Designing an antibody against a DUF952 protein

The target is a DUF952 domain-containing protein from Actinomycetes.

Target sequence (residues named without a prefix): MTIYHIAARSSWDAAVATGEYRVSTLEQSLDEVGFIHASFADQIAGTADRFYRPAAEAGVRLCVLVIDEDSVRAAGTEIREEAGNGQRFPHIYGPLATDCVTEVREAAFGADGAFRY

Starting antibody Fv (heavy chain H: and light chain L:, each numbered sequentially): VH: QVQLQQSGPRLVRPSQTLSLTCAISGDSGSSDVISLSWIRQSPSRGLEWLGRTITVLYWFNDYAVSVKSRITVNPDTSRNQFTLQLNSVTPEDTALYYCARRDTKRDRTGRKKKFYWGQGTLVTVSS VL: QSALTQPASVSGSPGQSITISCTGTSSDVRNFYTVNWYQQHPDKAPKVLLYEVSKRESGVSSRFSGSKSGNTASLTISGLQAEDQADYHCSSRKFPLQKVFGGGTKLTVL

Predicted complex (target, then binder):
Amino acid sequence: MTIYHIAARSSWDAAVATGEYRVSTLEQSLDEVGFIHASFADQIAGTADRFYRPAAEAGVRLCVLVIDEDSVRAAGTEIREEAGNGQRFPHIYGPLATDCVTEVREAAFGADGAFRY
Amino acid sequence: QVQLQQSGPRLVRPSQTLSLTCAISGDSGSSDVISLSWIRQSPSRGLEWLGRTITVLYWFNDYAVSVKSRITVNPDTSRNQFTLQLNSVTPEDTALYYCARRDTKRDRTGRKKKFYWGQGTLVTVSS
Amino acid sequence: QSALTQPASVSGSPGQSITISCTGTSSDVRNFYTVNWYQQHPDKAPKVLLYEVSKRESGVSSRFSGSKSGNTASLTISGLQAEDQADYHCSSRKFPLQKVFGGGTKLTVL
């Protein structure tokens, strides 16, 4: 099972140095929110468009973390699917070990405004 | 400057629902995240966090285990307020109730938080 | 049974420095990334002094500082003044999403 997280590239680079990613969204830490917000594949474009476009326009480099759900659970971290904004999203209830991330895709909004990753 | 003004009953009978409202006024500026909480205080328990609602990407609620089956915290953005409902109260719910708001905003020096508290409402639960 | 242990009282003289401890259980040391400190004068709401262990809220004197080591956070008040006499509380997140307060510490300035 694969879930996805939109991250600032700098946040991911910092997490590699420690082995642990602790950001819920660009501006909110895991410790403040209590979980890392993630997306299913069909939710990525909408999430990027609604919540990450201003950061990208301000020059923040984005990436998408491709996360193996089974690896997260094997590390002892709970994932809950919870309601938000008329949809259900995966929430990671704890720090994300960087070795649970199987791929890091560069991401950006193209000239046509579409989020690509 | 944000100000919080509480309202609601000061006496509630056992088994009834305690309902409190926290009205928000003042210029909030732009904040990336808003957390709206209820905390109570009593001599026997000190400060006790009851729960919150928070805007990350949408409103999400977390409640203290001790009250999770009985509590609801609701934002009401159309009236610029938020509420507490606590069902099936007992005399042990007698306390001074506070609403609180935390704003989180990033500037060039990092993430900053600003905290606001209501004036407190003493609620007595008795016959 | 607070999840966070604070001394019931501390005292100091004007001009001295004092430290108030806030100790969590060993079961989840991650609690201590979100430690807040509050000052509460009689009949008033708590006021946040520090958040995220050591960050001062706007308008809080630099006489207030915070630190942590392991599962213990500390609030230090330097240059003690009469108006510092108050109750002091700590809070932290208890995994998985509970926020807990310490029992509080009464500071007396003699």
């Amino acid at each position: 099972m694969t879930i996805y997280h939109i991250a600032a590239r700098s946040s991911w680079d910092a997490a590699v140095a420690t082995g642990e990613y602790r950001v819920s969204t660009l501006e909110q830490s895991l410790d403040e929110v209590g979980f890392i917000h993630a997306s299913f594949a069909d939710q990525i474009a909408g999430t990027a468009d609604r919540f990450y476009r201003p950061a990208a326009e301000a020059g923040v480099r984005l990436c998408v973390l491709v996360i193996d759900e089974d690896s997260v659970r094997a590390a002892g971290t709970e994932i809950r699917e919870e309601a938000g904004n008329g949809q259900r999203f995966p929430h990671i209830y704890g720090p994300l070990a960087t070795d649970c991330v199987t791929e890091v895709r560069e991401a950006a909004f193209g000239a046509d405004g579409a989020f690509r990753y | 400057q944000v100000q919080l003004q509480q309202s609601g009953p000061r006496l509630v009978r056992p088994s009834q629902t305690l309902s409190l409202t926290c009205a928000i006024s003042g210029d909030s500026g732009s904040s990336d995240v808003i957390s709206l909480s209820w905390i109570r205080q009593s001599p026997s328990r000190g400060l006790e966090w009851l729960g919150r609602t928070i805007t990350v990407l949408y409103w999400f609620n977390d409640y203290a285990v001790s009250v999770k089956s009985r509590i609801t915290v609701n934002p009401d953005t159309s009236r610029n307020q938020f509420t507490l409902q606590l069902n099936s109260v007992t005399p042990e719910d007698t306390a001074l109730y506070y609403c609180a708001r935390r704003d989180t905003k990033r500037d060039r020096t990092g993430r900053k938080k600003k905290f606001y508290w209501g004036q407190g409402t003493l609620v007595t639960v008795s016959s | 049974q607070s999840a966070l242990t604070q001394p019931a009282s501390v005292s100091g003289s004007p001009g001295q420095s004092i430290t108030i401890s806030c100790t969590g259980t060993s079961s989840d040391v991650r609690n201590f990334y979100t430690v807040n400190w509050y000052q509460q004068h009689p009949d008033k709401a708590p006021k946040v002094l520090l958040y995220e262990v050591s960050k001062r809220e706007s308008g809080v004197s630099s006489r207030f500082s915070g630190s942590k080591s392991g599962n213990t956070a500390s609030l230090t008040i330097s240059g003690l003044q009469a108006e510092d006499q108050a109750d002091y509380h700590c809070s932290s997140r208890k995994f998985p999403l509970q926020k807990v307060f310490g029992g509080g510490t009464k500071l007396t300035v003699l």

Every structure and binding outcome here is a computer prediction, not a measurement.

Step 1. In the starting design, our first parent, H:L57 rests against the target's T25, H37 and F51, H:Y58 hydrogen-bonds to H37 and H91, and L:E52 lies near the like-charged E32. Should we expect H:L57I + H:Y58D + L:E52I to leave binding intact, or change it?

Result: Change it, much for the worse in the prediction, so the parent stays. The antibody cannot be placed reliably. Losing the tyrosine may outweigh any relief of charge repulsion.

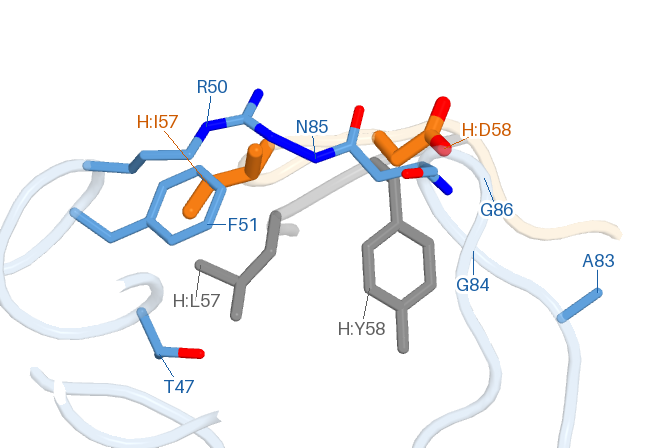
H:Y58D and H:L57I laid onto the parent's pose near F51, G84 and N85, with old side chains gray, new ones orange and target residues blue. These views use one predicted model apiece and draw its polar contacts as dashes; the text counts only contacts that most of the models share.

Step 2. H:R102 grazes Q28 and E32, while H:R106 forms a salt bridge with E27 and H:K113 with E32. If the binder carried H:R102H + H:R106V + H:K113R, would predicted binding strengthen?

Result: No, it is expected to stay about the same, and the parent is kept. Those bridges disappear, as does that from H:R111 to E32, suggesting they contribute little overall.

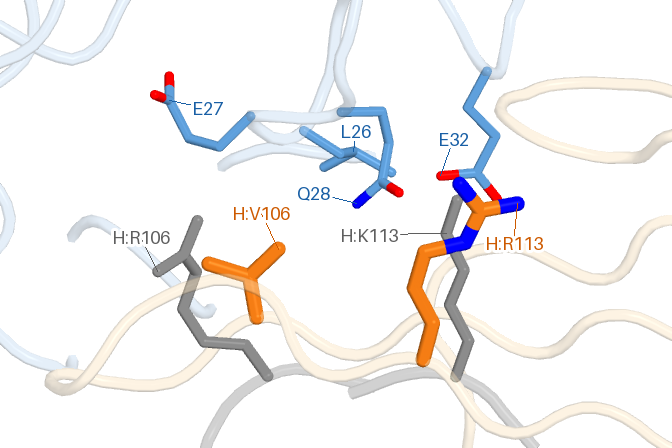
H:R106V and H:K113R with target L26, E27, Q28 and E32.

Step 3. L:T34 sits against D31. Does L:T34S improve predicted binding?

Result: No, modelled binding is far worse, with no dependable pose. Serine keeps the hydroxyl but lacks the methyl group, which may support packing or loop shape.

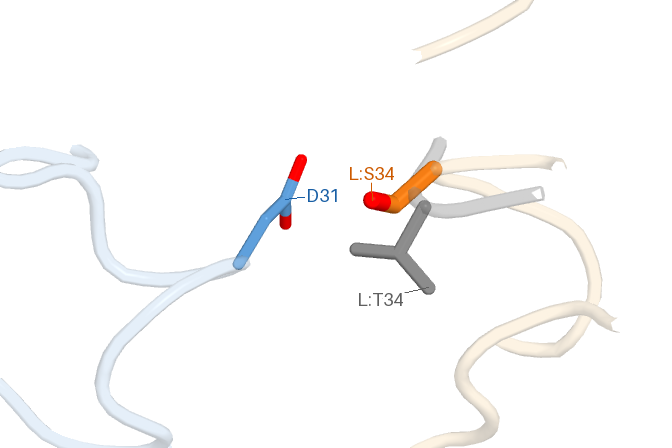
L:T34S beside target D31.

Step 4. H:L57 touches T25, H37 and F51, H:R106 pairs with E27, and L:T34 meets D31. Should we expect H:L57I + H:R106D + L:T34K to alter binding?

Result: Yes, it is predicted to fall sharply, and the new contacts are uncertain. Losing the sensitive threonine could suffice, though aspartate near E27 may add repulsion.

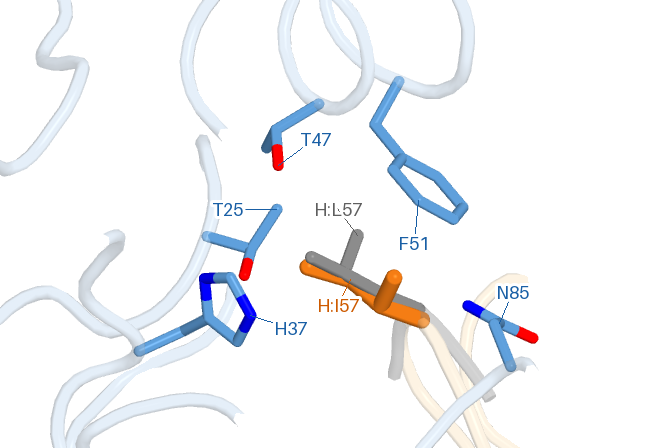
H:L57I among target T25, H37, T47 and F51.

Step 5. H:Y58 lies against H37, G84, N85, F89 and H91, H:F60 against F35, E82 and H91, and H:R106 pairs with E27. Would H:Y58L + H:F60L + H:R106N strengthen predicted binding?

Result: No, computed binding weakens greatly, and no clear pose emerges. Leucines probably cannot replace the broad ring surfaces or the tyrosine's hydrogen bonds.

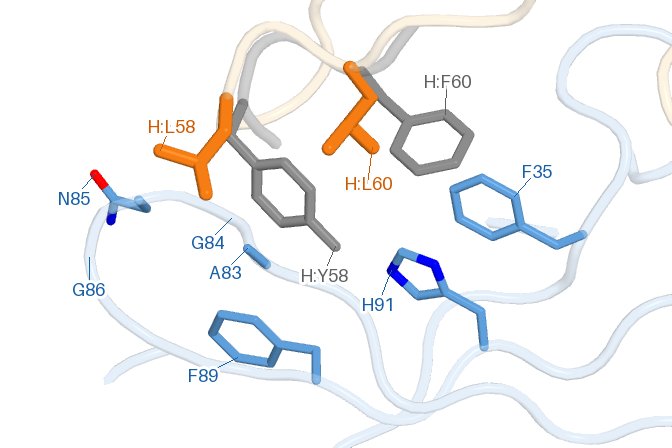
H:Y58L and H:F60L laid onto the parent's pose near target F35, F89 and H91.

Step 6. L:P96 only brushes G34. Does L:P96L make the modelled antibody bind better?

Result: No, it is predicted to bind worse, and its placement is uncertain. So faint a contact does not explain this; proline may be shaping CDR-L3.

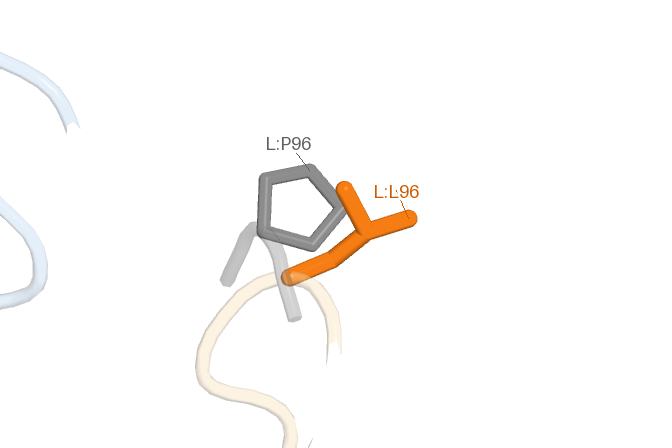
L:P96L, with no target residue close enough to draw.

Step 7. H:F60 presses against F35, E82 and H91. Should we expect H:F60H to preserve binding, or change it?

Result: Change it, with a large predicted loss and no trustworthy pose. Histidine is smaller and more polar, so this patch seems to need a hydrophobic ring.

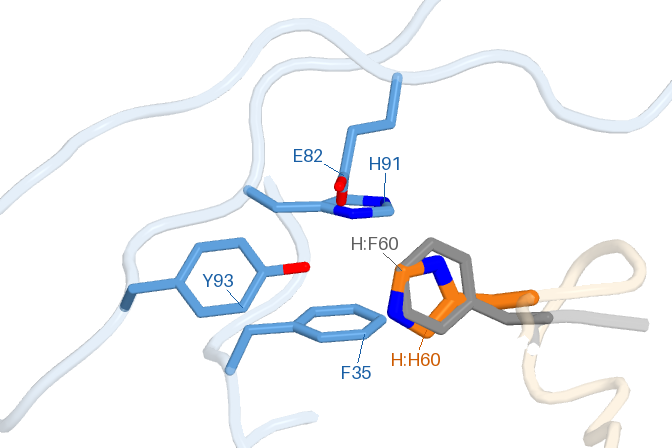
H:F60H with target F35, E82, H91 and Y93.

Step 8. H:R52 hydrogen-bonds to the backbone of E32 and V33, H:V56 touches T25 and V33, H:T104 skims E27, Q28 and E32, and L:T34 meets D31. With H:R52G + H:V56I + H:T104Q + L:T34D, would predicted binding get stronger?

Result: No, it is expected to weaken severely, and the pose is unresolved. Glycine cannot supply arginine's hydrogen bonds, and aspartate may repel D31, but neither effect is isolated.

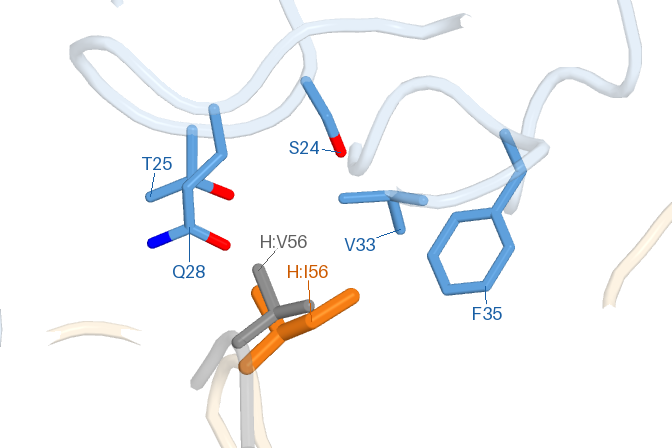
H:V56I near target T25, Q28, V33 and F35.

Step 9. H:Y58 and H:F60 both contact H91, while L:R93 hydrogen-bonds to the backbone of D31 and E32. Does H:Y58N + H:F60W + L:R93H raise predicted binding?

Result: No, modelled binding drops steeply, leaving no reliable contacts to inspect. The missing tyrosine is again a suspect, and tryptophan may be too bulky.

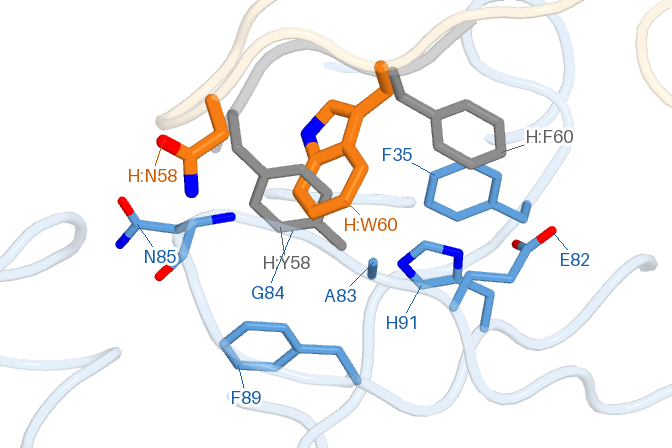
H:Y58N and H:F60W laid onto the parent's pose near target F35, E82, F89 and H91.

Step 10. H:D32 touches the like-charged E27, H:T104 skims E27, Q28 and E32, and H:R52 and L:R93 hold the backbone between D31 and V33. Should we expect H:D32S + H:R52H + H:T104V + L:R93D to affect binding?

Result: Yes, the prediction worsens, without a settled pose. Disrupting the backbone hydrogen bonds plausibly costs more than removing the acid beside E27 gains.

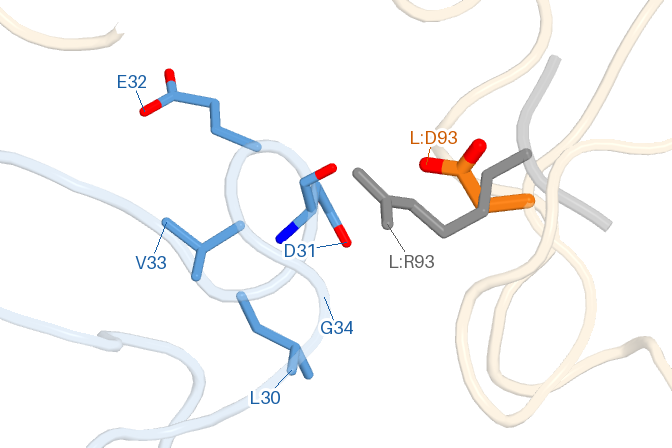
L:R93D beside target L30 through G34.

Step 11. H:Y58 bonds to H37 and H91, H:R111 engages E27 and E32, L:R30 grazes the target's R22 and P95, and L:P96 brushes G34. Would H:Y58S + H:R111Y + L:R30Y + L:P96S tighten predicted binding?

Result: No, computed binding is far weaker and the geometry doubtful. Every replacement of H:Y58 so far accompanies a large loss, although step 6 also implicates the proline.

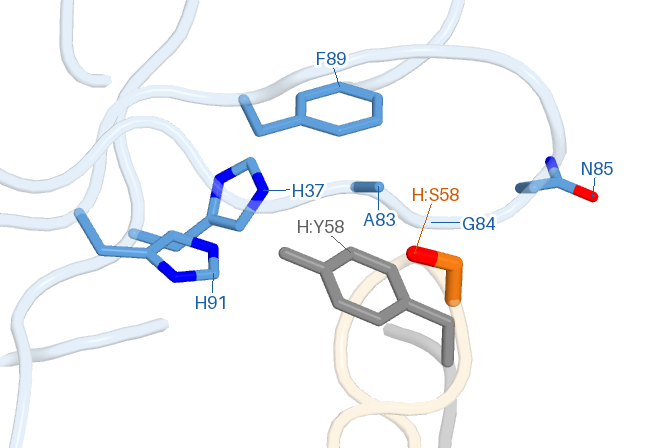
H:Y58S among target H37, G84, N85, F89 and H91.

Step 12. H:D32 sits against the acidic E27, L:Y33 against R22 and D31, and L:F95 has no lasting target contact. Does H:D32S + L:Y33D + L:F95I improve predicted binding?

Result: Yes, modelled binding rises greatly, and this becomes the parent. L:I95 nestles against L30, G34 and Y93, while H:S32 only grazes E27 and L:D33 only grazes D31. L:F32 now reaches D31 and L:P96 reaches Y93, though L:L97 leaves G34. New hydrophobic packing and less repulsion at E27 may both contribute.

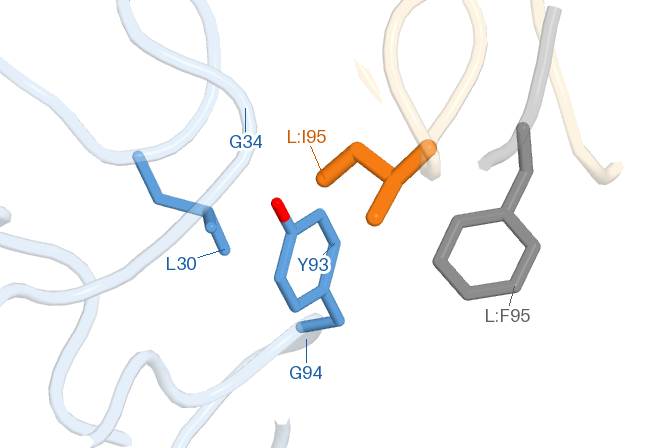
L:F95I with target L30, G34, Y93 and G94.

Step 13. H:V33 leans on Q28. Should we expect H:V33G to leave binding intact, or change it?

Result: Change it, for the better in the prediction, and the glycine is carried forward. It hardly touches Q28, but the backbone of H:T55 now hydrogen-bonds to that residue, and H:K112 replaces H:K113 in bridging to E32. Removing the side chain may give Q28 room to reach the backbone.

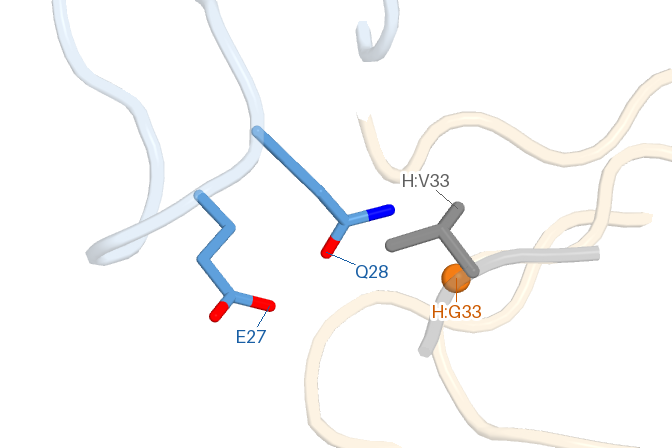
H:V33G near target E27 and Q28.

Step 14. H:T55 bonds to Q28, H:L57 touches T25, H37 and F51, H:K113 now lacks a steady partner, and L:R93 holds the backbone of D31 and E32. If the binder carried H:T55L + H:L57F + H:K113R + L:R93Q, would predicted binding strengthen?

Result: Yes, it is expected to get stronger, giving a new parent. H:F57 keeps leucine's contacts and adds T47 and Y52. H:L55 retains the backbone bond, L:Q93 bonds only to D31, and H:R113 stays unengaged. The larger ring probably fills this aromatic patch better, though it is not tested alone.

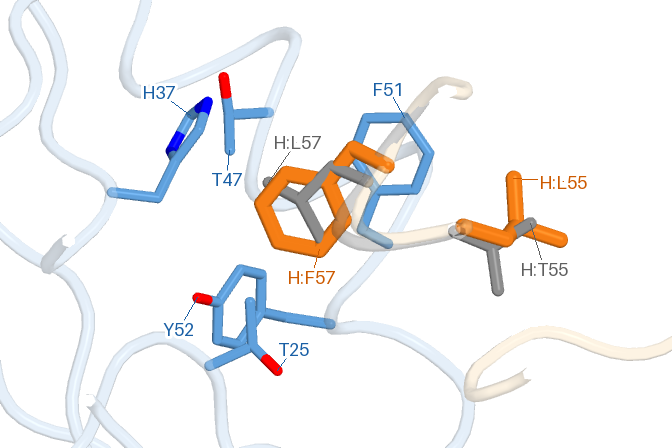
H:L57F and H:T55L with target T25, H37, T47, F51 and Y52.

Step 15. H:G33 skims Q28, L:I95 rests on L30 and Y93, and L:Q98 makes no steady contact. Does H:G33F + L:I95P + L:Q98P increase predicted binding?

Result: No, modelled binding is worse, so the parent stays. H:F33 meets Q28 and V33, L:P95 touches G34 instead, and L:P98 remains unengaged. The antibody shifts, losing hydrogen bonds from H:R52 to E32, H:L55 to Q28 and H:Y58 to H37. Bulk beside Q28 or a reshaped CDR-L3 could be responsible.

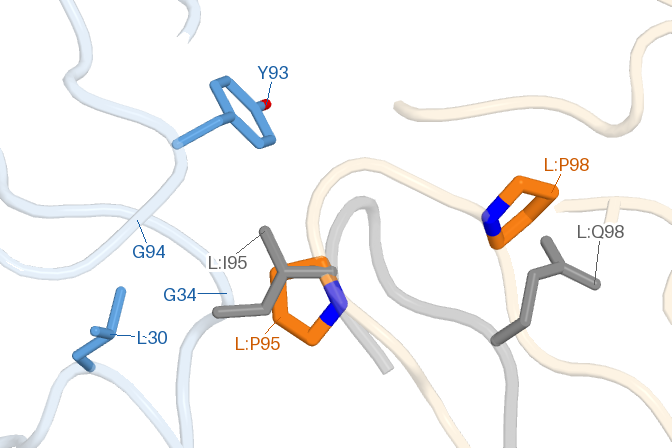
L:I95P and L:Q98P near target L30, G34 and Y93.

Step 16. In this parent, H:R106 forms a salt bridge with E32. Should we expect H:R106S to preserve binding, or change it?

Result: Preserve it, with about the same prediction, and the parent is retained. H:S106 grazes E27, and H:K105 settles against Q28. As in step 2, the arginine seems dispensable, here perhaps because H:K112 also pairs with E32.

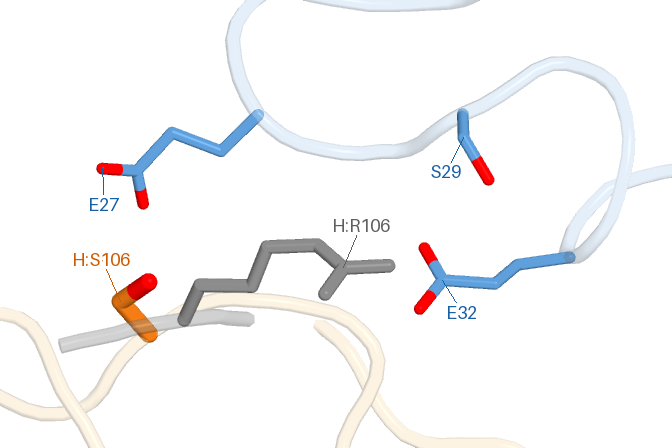
H:R106S with target E27, S29 and E32.

Step 17. L:P96 now lies against R80 and Y93. Would L:P96D make predicted binding stronger?

Result: No, computed binding weakens greatly, and the change is dropped. Aspartate finds no steady partner, not even R80. The pose shifts, and H:Y58 trades its hydrogen bonds to H37 and H91 for bonding to R50. Proline's packing and rigidity probably help position the whole antibody.

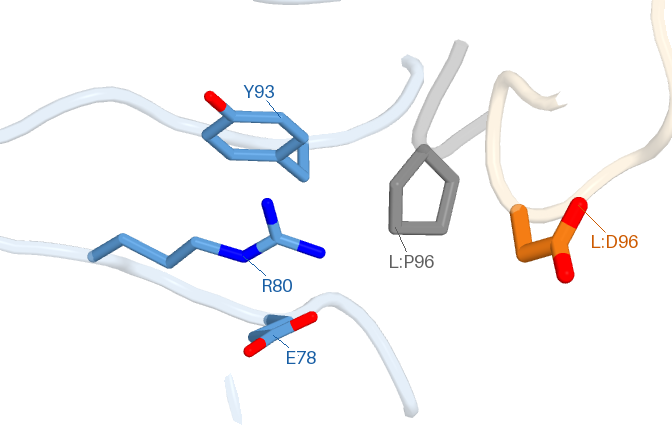
L:P96D near target E78, R80 and Y93.

The best predicted design combines the changes from steps 12, 13 and 14, ranks far above the start and has a confidently modelled interface: VH: QVQLQQSGPRLVRPSQTLSLTCAISGDSGSSSGISLSWIRQSPSRGLEWLGRTILVFYWFNDYAVSVKSRITVNPDTSRNQFTLQLNSVTPEDTALYYCARRDTKRDRTGRKRKFYWGQGTLVTVSS VL: QSALTQPASVSGSPGQSITISCTGTSSDVRNFDTVNWYQQHPDKAPKVLLYEVSKRESGVSSRFSGSKSGNTASLTISGLQAEDQADYHCSSQKIPLQKVFGGGTKLTVL

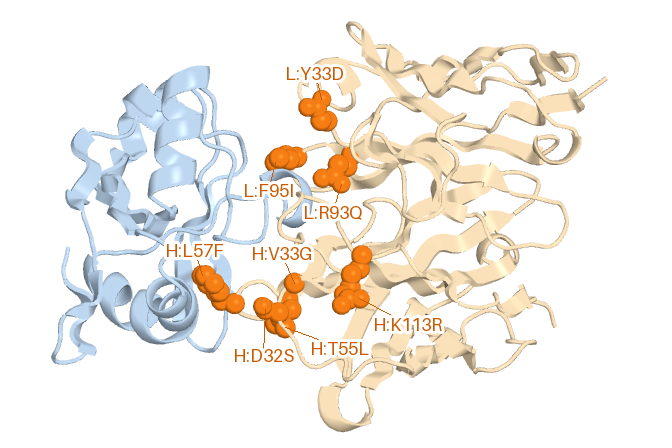
The final complex, with the target pale blue, the binder pale orange and side chains that differ from the start as orange spheres.

For this target, the predictions favor an aromatic CDR-H2: H:F57 against F51 and Y52, H:Y58 bonding to H37 and H91, and a nonpolar ring at H:F60 against F35. Of these, only H:F60 is tested alone. In the light chain they favor threonine at L:T34 beside D31, proline at L:P96 and, on evidence from combined changes, a branched hydrophobic residue at L:I95 against L30 and Y93.

Along the target's acidic loop, they favor glycine at H:G33 and hydrogen-bond donors at H:R52 and L:Q93 facing the backbone. A neutral H:S32 may help, while the salt bridge from H:R106 appears optional. They argue against shrinking the CDR-H2 aromatics, crowding Q28, or replacing L:T34 or L:P96, even when the substitute looks conservative or seems to offer a new charge pair.